Target, an antibiotic biosynthesis monooxygenase from an unclassified Microbacterium: MTPLSLTVGATVIWVQLRVRPAEEARFRAAAATLAERSLAEEVGCLQYDVVSLDEASCRYSIYEVYADEAALAAHRAAPHYAEWEAMAPSFFEEGGASIRIGVRMVPPSV

Starting antibody Fv: VH: EVQLQQSGAELVRPGALVKLSCKASGFTITDYEMHWVKQRPEQGLEWIGRIDAEDGNIIYDPKFQGKASITADTSSNTAYLQLSSLTSEDTAVYYCARAFQLYWAFYMDYWGQGTSVTVSS VL: DIQMTQSPASLSVSVGETVTITCRASENIGLSLAWYQQKQGKSPQLLVYAASYLKDGVPSRFSGSGSGTQYSLKINSLQSEDFGNYYCQHADFDSPSTFGGGTKLEIK

Predicted starting complex, target first:
Amino acid sequence: MTPLSLTVGATVIWVQLRVRPAEEARFRAAAATLAERSLAEEVGCLQYDVVSLDEASCRYSIYEVYADEAALAAHRAAPHYAEWEAMAPSFFEEGGASIRIGVRMVPPSV
Amino acid sequence: EVQLQQSGAELVRPGALVKLSCKASGFTITDYEMHWVKQRPEQGLEWIGRIDAEDGNIIYDPKFQGKASITADTSSNTAYLQLSSLTSEDTAVYYCARAFQLYWAFYMDYWGQGTSVTVSS
Amino acid sequence: DIQMTQSPASLSVSVGETVTITCRASENIGLSLAWYQQKQGKSPQLLVYAASYLKDGVPSRFSGSGSGTQYSLKINSLQSEDFGNYYCQHADFDSPSTFGGGTKLEIK
Repeated sequence: MTPLSLTVGATVIWVQLRVRPAEEARFRAAAATLAERSLAEEVGCLQYDVVSLDEASCRYSIYEVYADEAALAAHRAAPHYAEWEAMAPSFFEEGGASIRIGVRMVPPSV
Repeated sequence: EVQLQQSGAELVRPGALVKLSCKASGFTITDYEMHWVKQRPEQGLEWIGRIDAEDGNIIYDPKFQGKASITADTSSNTAYLQLSSLTSEDTAVYYCARAFQLYWAFYMDYWGQGTSVTVSS
Repeated sequence: DIQMTQSPASLSVSVGETVTITCRASENIGLSLAWYQQKQGKSPQLLVYAASYLKDGVPSRFSGSGSGTQYSLKINSLQSEDFGNYYCQHADFDSPSTFGGGTKLEIK
């Protein structure tokens, strides 16, 4: 059986983050909560990886996979996303929270 | 030291075409969105559109589709706004602005000084 | 397109007073809202982003609030340099941005 996280055409979000050092502990806790609730409460959230890129400079990335654009819209409308959105500007340097959107063309190897 | 230097005032005839420039210094335009905003005399602000100079993505307000053409030249660190088929309704000050991203939103934190375009018959 | 309805269109007040300007979006825009100040003969300047976050260097007498479809800009203890025009803006990257109609803040 092929999990939905392996489908071609899934909507992918790639997030690049520069976290203010004084806020890093709060950011890590909030990001963990967002990831956990997204995977648990959204049937269309297939993958949600929070990745540390450089511990010394507090740089992170988030890789998100949604079944389709409707699943992404449901994520953006979710209560746990609204909670994240209210806090998020306090975590990041100005210009330190950018996103790219794409479509998965090659499924991950299984 | 972030600056956006816009080209000088334009006096043009109806039906003409004008190309306005916005030269950035203190940052690289591929790292930000470049936005254009229109303000008619004693009127409010109207958003025209934006360009992501890194990937070439452009979004226009539907009112400016066919009127406005936004481009960027990364080698000169300059954004451009071209206006075609000019009428008296195009008489306005045109601003360029840099915008930083915060997730799903863009916020215009630095603005050029504006370019006055006057269309007279 | 999302319509931004801003009120009042103009307001005549004295230095030291407290002012509230409101903005209503025709659809839910969450926290993707900005406020700009434009003084006569000058370019607009960003005051507030993400509905409630002050741009660096903006005096703390300014505050933004709201979410969803209703937003406010509040100026406590108005100063003489605060007179001018104020605009709200829908700032979501997936759709055309729109400005409110503006509020002219004049000295009484």

The site spans target strands carrying I13, V15 and A97 to I101, and the neighbouring helical surface from L72 to S90. Heavy-chain Y103 and W104, in CDR-H3, meet its hydrophobic residues, while light-chain L31 and Y53 cover the helical side. Salt bridges join the antibody to target R76, E94 and R100. Numbering is sequential along each chain and follows no antibody scheme. Every structure and binding effect described here is computed, not measured.

The first candidate carries heavy-chain Q101E in CDR-H3 and is predicted to impair binding. The glutamine rests against target S98. The glutamate keeps that contact and adds a hydrogen bond to the backbone of target I99 and a salt bridge with target R100. These gains do not explain the result, though the cost of partly burying a charge may outweigh them. The starting sequence remains the working design.

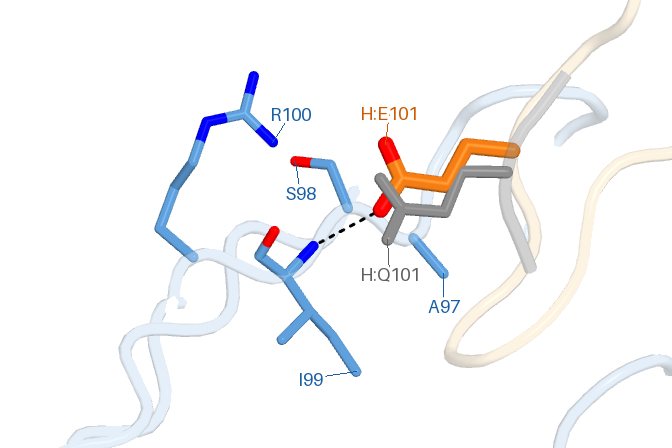
Heavy-chain Q101E beside target S98, I99 and R100, with the old side chain in gray, the new one in orange and target residues in blue. Only one of the repeated predictions is pictured each time, with dashes for its possible hydrogen bonds; the description keeps to bonds found in a majority of the models.

Heavy-chain E54D and W104F, made together, are expected to enhance affinity. In CDR-H2, the shorter aspartate preserves the salt bridge with target R100. In CDR-H3, phenylalanine retains the tryptophan's contacts with target I13, R76, I99 and I101, gives up L72, and lies against Y81 instead of hydrogen bonding to it. The smaller ring may suit this largely nonpolar patch, but neither substitution can be credited alone. Both enter the working design.

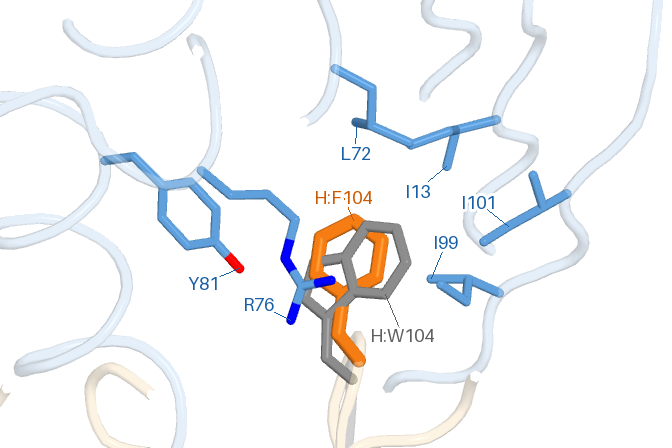
Heavy-chain W104F among target I13, L72, R76, Y81, I99 and I101.

With light-chain Y49W, a framework substitution, the modelled interaction is essentially unchanged. Tryptophan makes fuller contact with target P89, which the tyrosine only grazes, and heavy-chain F100 reaches target E94. However, light-chain Y53 loses its contacts with target A86 and S90, and light-chain K55 loses its salt bridge with target E94. Gains and losses plausibly cancel, and the tyrosine stays.

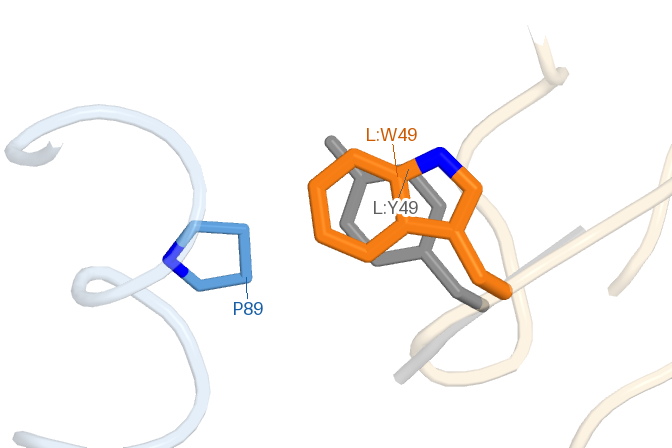
Light-chain Y49W next to target P89.

The candidate combining heavy-chain D54N and light-chain Y53W scores about level with the working design. The neutral asparagine gives up the salt bridge with target R100. In CDR-L2, tryptophan still covers target P89 and S90 but lacks the tyrosine's hydrogen bond to the A86 backbone, while heavy-chain F100 gains contact with target E94. Neither lost polar contact appears essential, although the pairing could hide opposing effects. Neither substitution is kept.

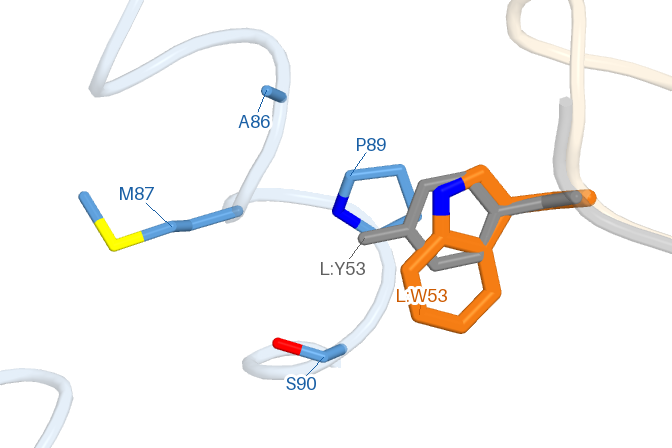
Light-chain Y53W beside target A86, M87, P89 and S90.

Light-chain D92A, in CDR-L3, leaves predicted affinity about where it is. The aspartate forms a salt bridge with target R76, whereas alanine has no lasting contact with the target. That ion pair seems to contribute little on balance, as is common when water competes for both charges. The working design retains the aspartate.

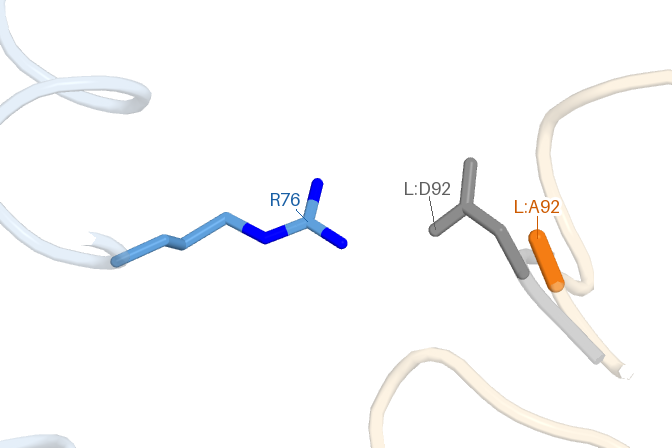
Light-chain D92A near target R76.

At the adjacent position, light-chain A91S makes the antibody more likely to bind, by the model. Neither alanine nor serine touches the target consistently, and the contact gained lies elsewhere, between heavy-chain F100 and target E94. The hydroxyl might help position the nearby loops, but that same contact appears in earlier candidates with no benefit, so the cause is unclear. The serine is carried forward.

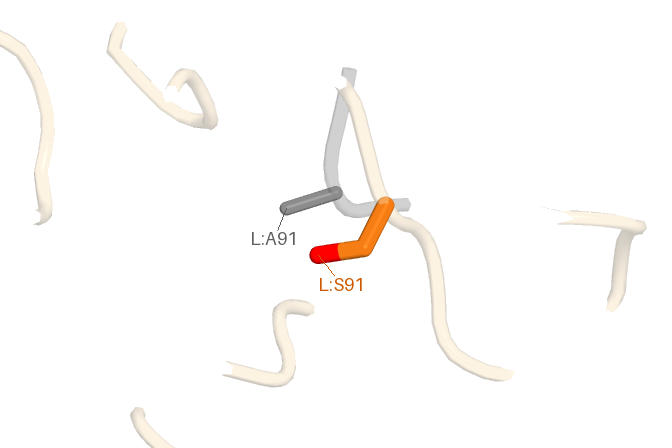
Light-chain A91S, with no target residue close enough to be drawn.

Heavy-chain F100Y together with heavy-chain F104A is expected to reduce affinity sharply. The ring at position 100 shifts from target E94 to G95. Alanine at 104 loses target I13 and only brushes R76, Y81 and I99, all of which the phenylalanine engages. Heavy-chain Y103 also trades target V15 and A97, including its backbone hydrogen bond, for Y81 and I99. Removing the ring at 104 probably leaves a gap that unsettles the loop, though this pair does not isolate it. Both substitutions are dropped.

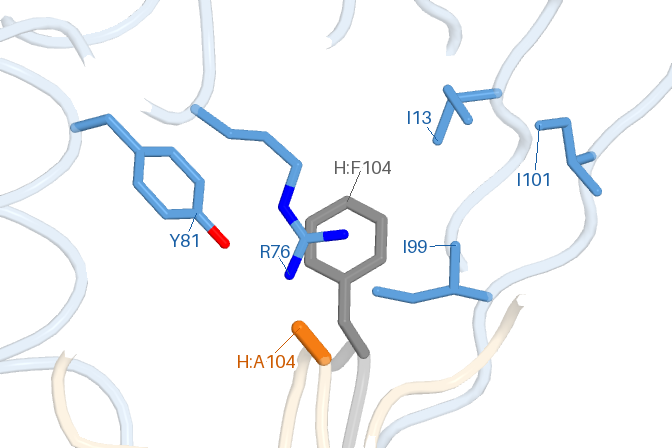
Heavy-chain F104A among target I13, R76, Y81, I99 and I101.

When heavy-chain F100L is made alone, the modelled interaction gets weaker. Leucine lies against target E94 just as phenylalanine does, so the contacts offer no clear explanation. A flat, rigid ring may support CDR-H3 better than a branched side chain. Phenylalanine remains in the working design.

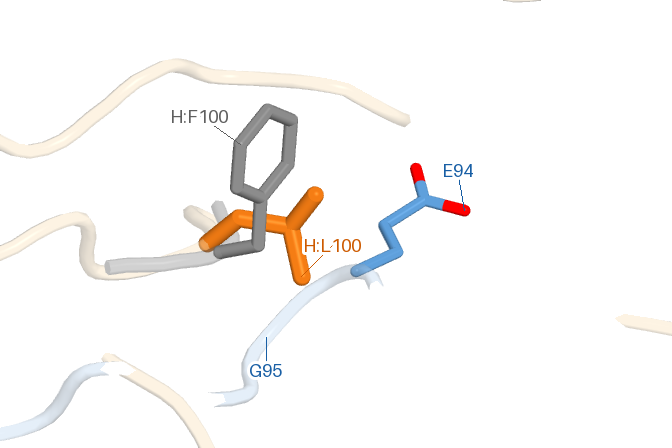
Heavy-chain F100L beside target E94 and G95.

Heavy-chain Y103W is predicted to make little difference to binding. Tryptophan keeps the contacts with target V15 and W84 and the backbone-to-backbone hydrogen bond with A97. It otherwise draws away from A97 and reaches target L17, Y81 and F92. This hydrophobic pocket seems to have room for a larger ring without rewarding it, and the substitution is not adopted.

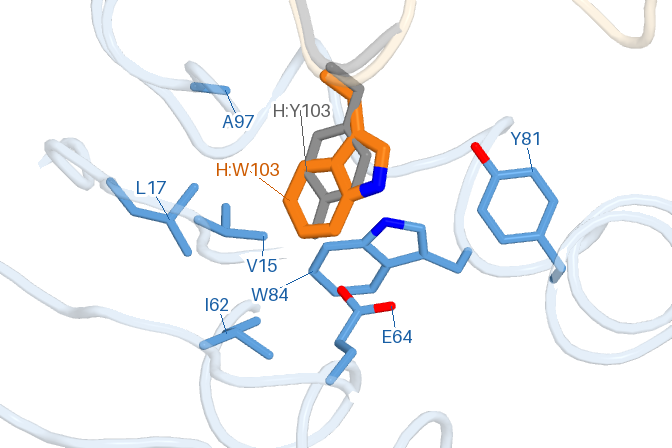
Heavy-chain Y103W with target V15, L17, Y81, W84 and A97 around it.

In CDR-L1, light-chain L31I scores about the same as the working design. Leucine sits against target E85 and A86 and makes a backbone hydrogen bond to E85. Isoleucine lacks that bond and touches target E85 and P89. The helical surface apparently accepts either nonpolar shape, and leucine stays.

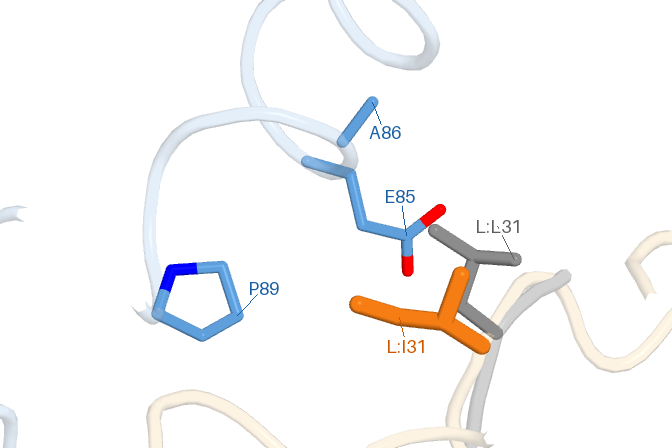
Light-chain L31I alongside target E85, A86 and P89.

Light-chain A50Y, in CDR-L2, gives a candidate that is much less likely to bind, by the model. The alanine scarcely reaches target P89, while tyrosine presses against P89 and E85 and hydrogen bonds to the latter. Meanwhile, heavy-chain Y103 loses its packing against target A97. One reading is that the added bulk crowds the helix and disturbs how CDR-H3 is seated, despite the new local contacts. The alanine is retained.

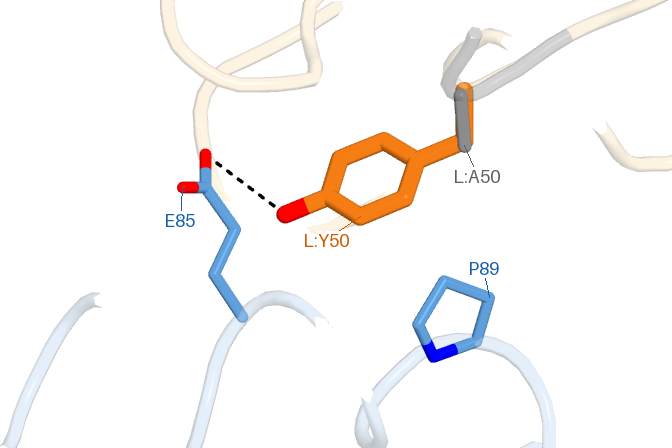
Light-chain A50Y next to target E85 and P89.

Expected affinity holds steady with heavy-chain F104Y. Tyrosine maintains the contacts with target R76, Y81 and I99 but loses I13, and its hydroxyl gains no hydrogen bond to the target. The shared aromatic ring appears to do the work. The working design keeps phenylalanine.

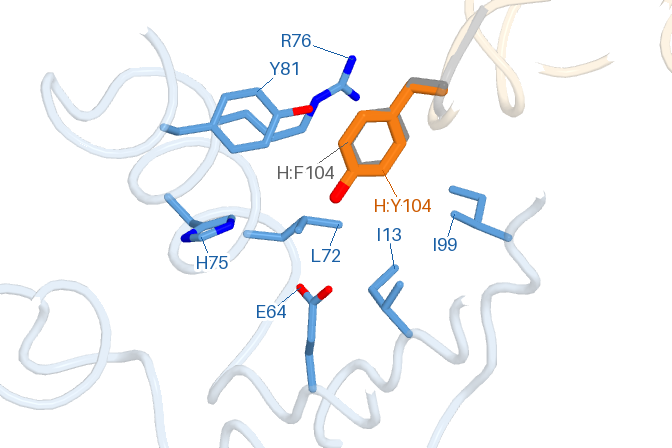
Heavy-chain F104Y near target I13, L72, R76, Y81 and I99.

Light-chain F93Y, in CDR-L3, is predicted to improve binding. The ring still rests on target I99 and I101, and the residue now also touches R100 and hydrogen bonds to the I101 backbone. Here the added hydroxyl plausibly finds a partner on the target strand while preserving the nonpolar contact. Heavy-chain F104 loses touch with target Y81, but the net effect is favorable and the tyrosine joins the working design.

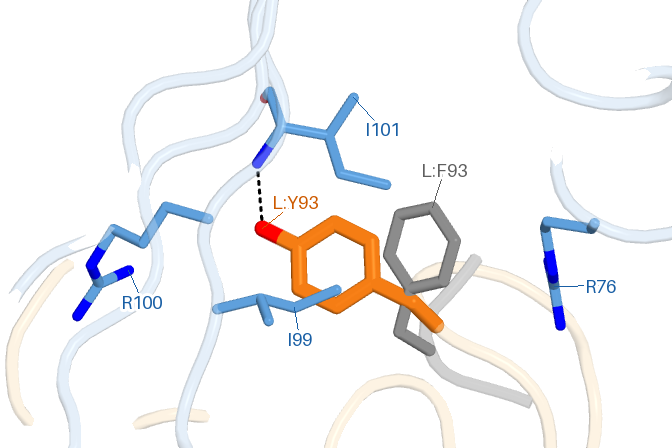
Light-chain F93Y beside target R76, I99, R100 and I101.

The candidate with heavy-chain F104L scores far below the working design. Phenylalanine contacts target I13, R76, I99 and I101, and of these leucine holds only R76. Heavy-chain Y103 shifts from target F92 and A97 toward Y81 and a hydrogen bond with E64, while heavy-chain D54 settles against target R100. As a single substitution, this suggests that hydrophobicity is not enough at 104 and that a broad ring is needed to span the target isoleucines. Leucine is rejected.

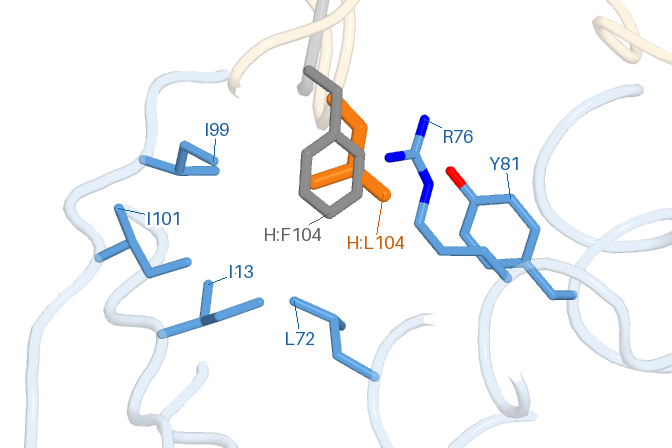
Heavy-chain F104L among target I13, L72, R76, Y81, I99 and I101.

Light-chain L31M has no appreciable effect on the modelled interaction. Methionine preserves both the packing and the backbone hydrogen bond with target E85, but lets go of A86. As with isoleucine, the exact nonpolar shape seems to matter little here, and the working design is unchanged.

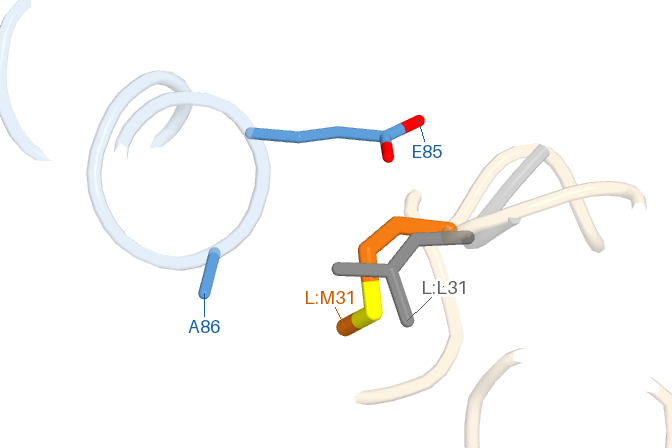
Light-chain L31M alongside target E85 and A86.

Heavy-chain Y103W, now in the presence of light-chain Y93, again scores about level with the working design. Tryptophan keeps target V15, W84 and F92 and the backbone hydrogen bond with A97, exchanging side contacts with A97 and I99 for L17. Heavy-chain F104 regains target Y81. The exchange looks even, and tyrosine is kept.

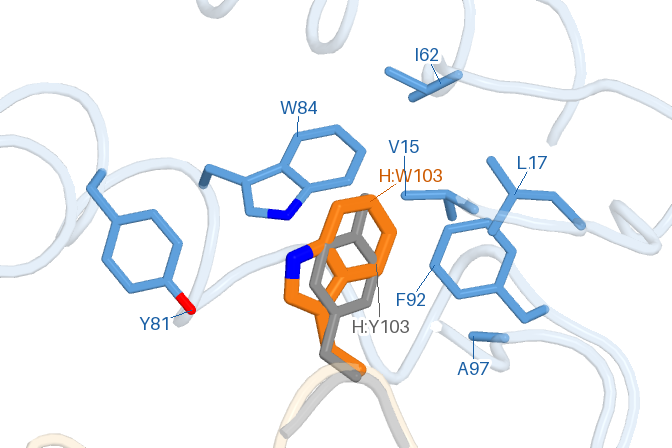
Heavy-chain Y103W among target V15, L17, W84, F92 and A97.

With heavy-chain D54N and F100R together, the modelled interaction gets much weaker. Asparagine forfeits the salt bridge with target R100. Arginine keeps target G95 but loses the phenylalanine's contact with E94, forming no salt bridge despite the opposite charge. Heavy-chain Y103 loses packing with target F92 and A97, heavy-chain F104 picks up target Y81, and light-chain L31 moves from target A86 to P89. Since D54N is tolerated in an earlier pair, F100R is the likelier cause, though it is not tested alone. Neither is carried forward.

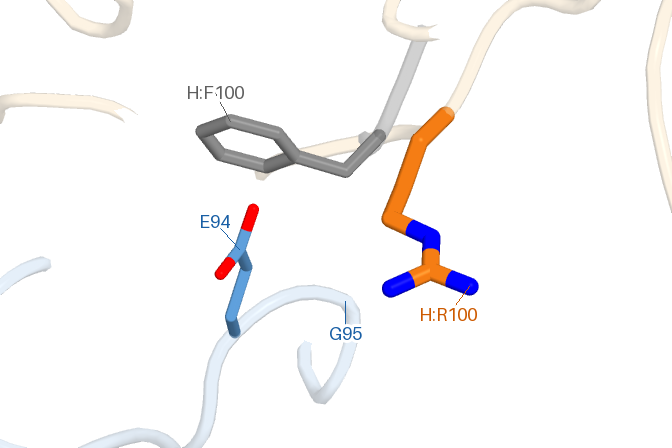
Heavy-chain F100R beside target E94 and G95.

Pairing heavy-chain D54Y with heavy-chain Y103F is expected to leave affinity much the same. Tyrosine at 54 lies against target R100 in place of the salt bridge. Phenylalanine at 103 retains target V15, W84, F92 and A97, including the backbone hydrogen bond, and swaps I99 for L17 and A88. Unless the effects offset each other, both the charge at 54 and the hydroxyl at 103 appear dispensable. The working design stays as it is.

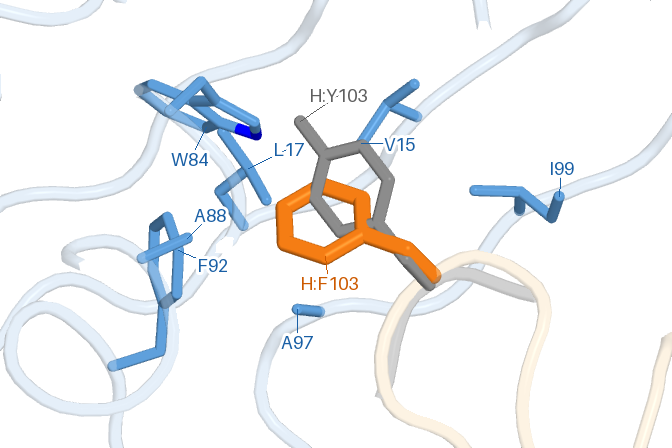
Heavy-chain Y103F among target V15, L17, W84, A88, F92, A97 and I99.

The best design overall carries heavy-chain E54D and W104F with light-chain A91S and F93Y. It scores far above the starting antibody, and its interface is predicted with confidence.

Its sequence: VH: EVQLQQSGAELVRPGALVKLSCKASGFTITDYEMHWVKQRPEQGLEWIGRIDADDGNIIYDPKFQGKASITADTSSNTAYLQLSSLTSEDTAVYYCARAFQLYFAFYMDYWGQGTSVTVSS VL: DIQMTQSPASLSVSVGETVTITCRASENIGLSLAWYQQKQGKSPQLLVYAASYLKDGVPSRFSGSGSGTQYSLKINSLQSEDFGNYYCQHSDYDSPSTFGGGTKLEIK

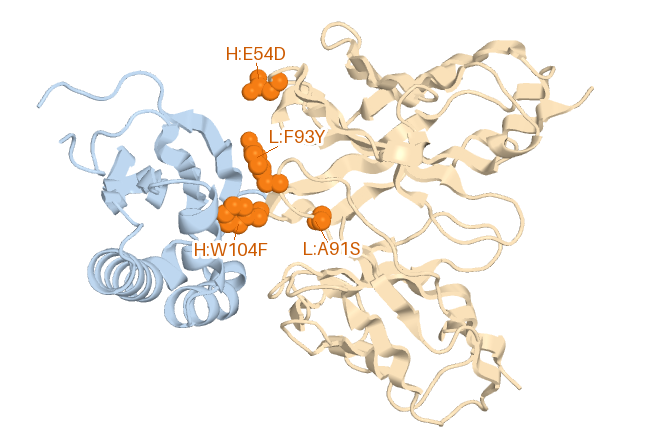
The whole final complex, with the target in pale blue, the antibody in pale orange and the side chains that differ from the start as orange spheres.

The predictions favor an interface built around aromatic residues in CDR-H3. Heavy-chain 104 needs a ring against target R76 and the nearby isoleucines, with phenylalanine and tyrosine about equal. Heavy-chain 103 accepts tyrosine, tryptophan or, in a paired substitution, phenylalanine, each fitting against target V15 and W84 and keeping the backbone hydrogen bond with A97. Heavy-chain 100 does best as phenylalanine beside target E94 and G95. In CDR-L3, the model prefers tyrosine at light-chain 93, bonded to the target I101 backbone, and serine at light-chain 91, whose benefit seems indirect.

The surrounding positions are more forgiving. Light-chain 31 takes leucine, isoleucine or methionine, and the salt bridge from light-chain D92 can go at little predicted cost. Heavy-chain D52, D54 and D55 all pair with target R100 in the best design, which may explain why the charge at 54 appears replaceable.

The predictions argue against small or aliphatic side chains at heavy-chain 104, leucine and probably arginine at heavy-chain 100, glutamate at heavy-chain 101, and a bulky ring at light-chain 50. Added contacts alone are a poor guide. Every large predicted loss comes with heavy-chain Y103 losing its packing against target A97, so a substitution elsewhere that shifts this residue deserves caution.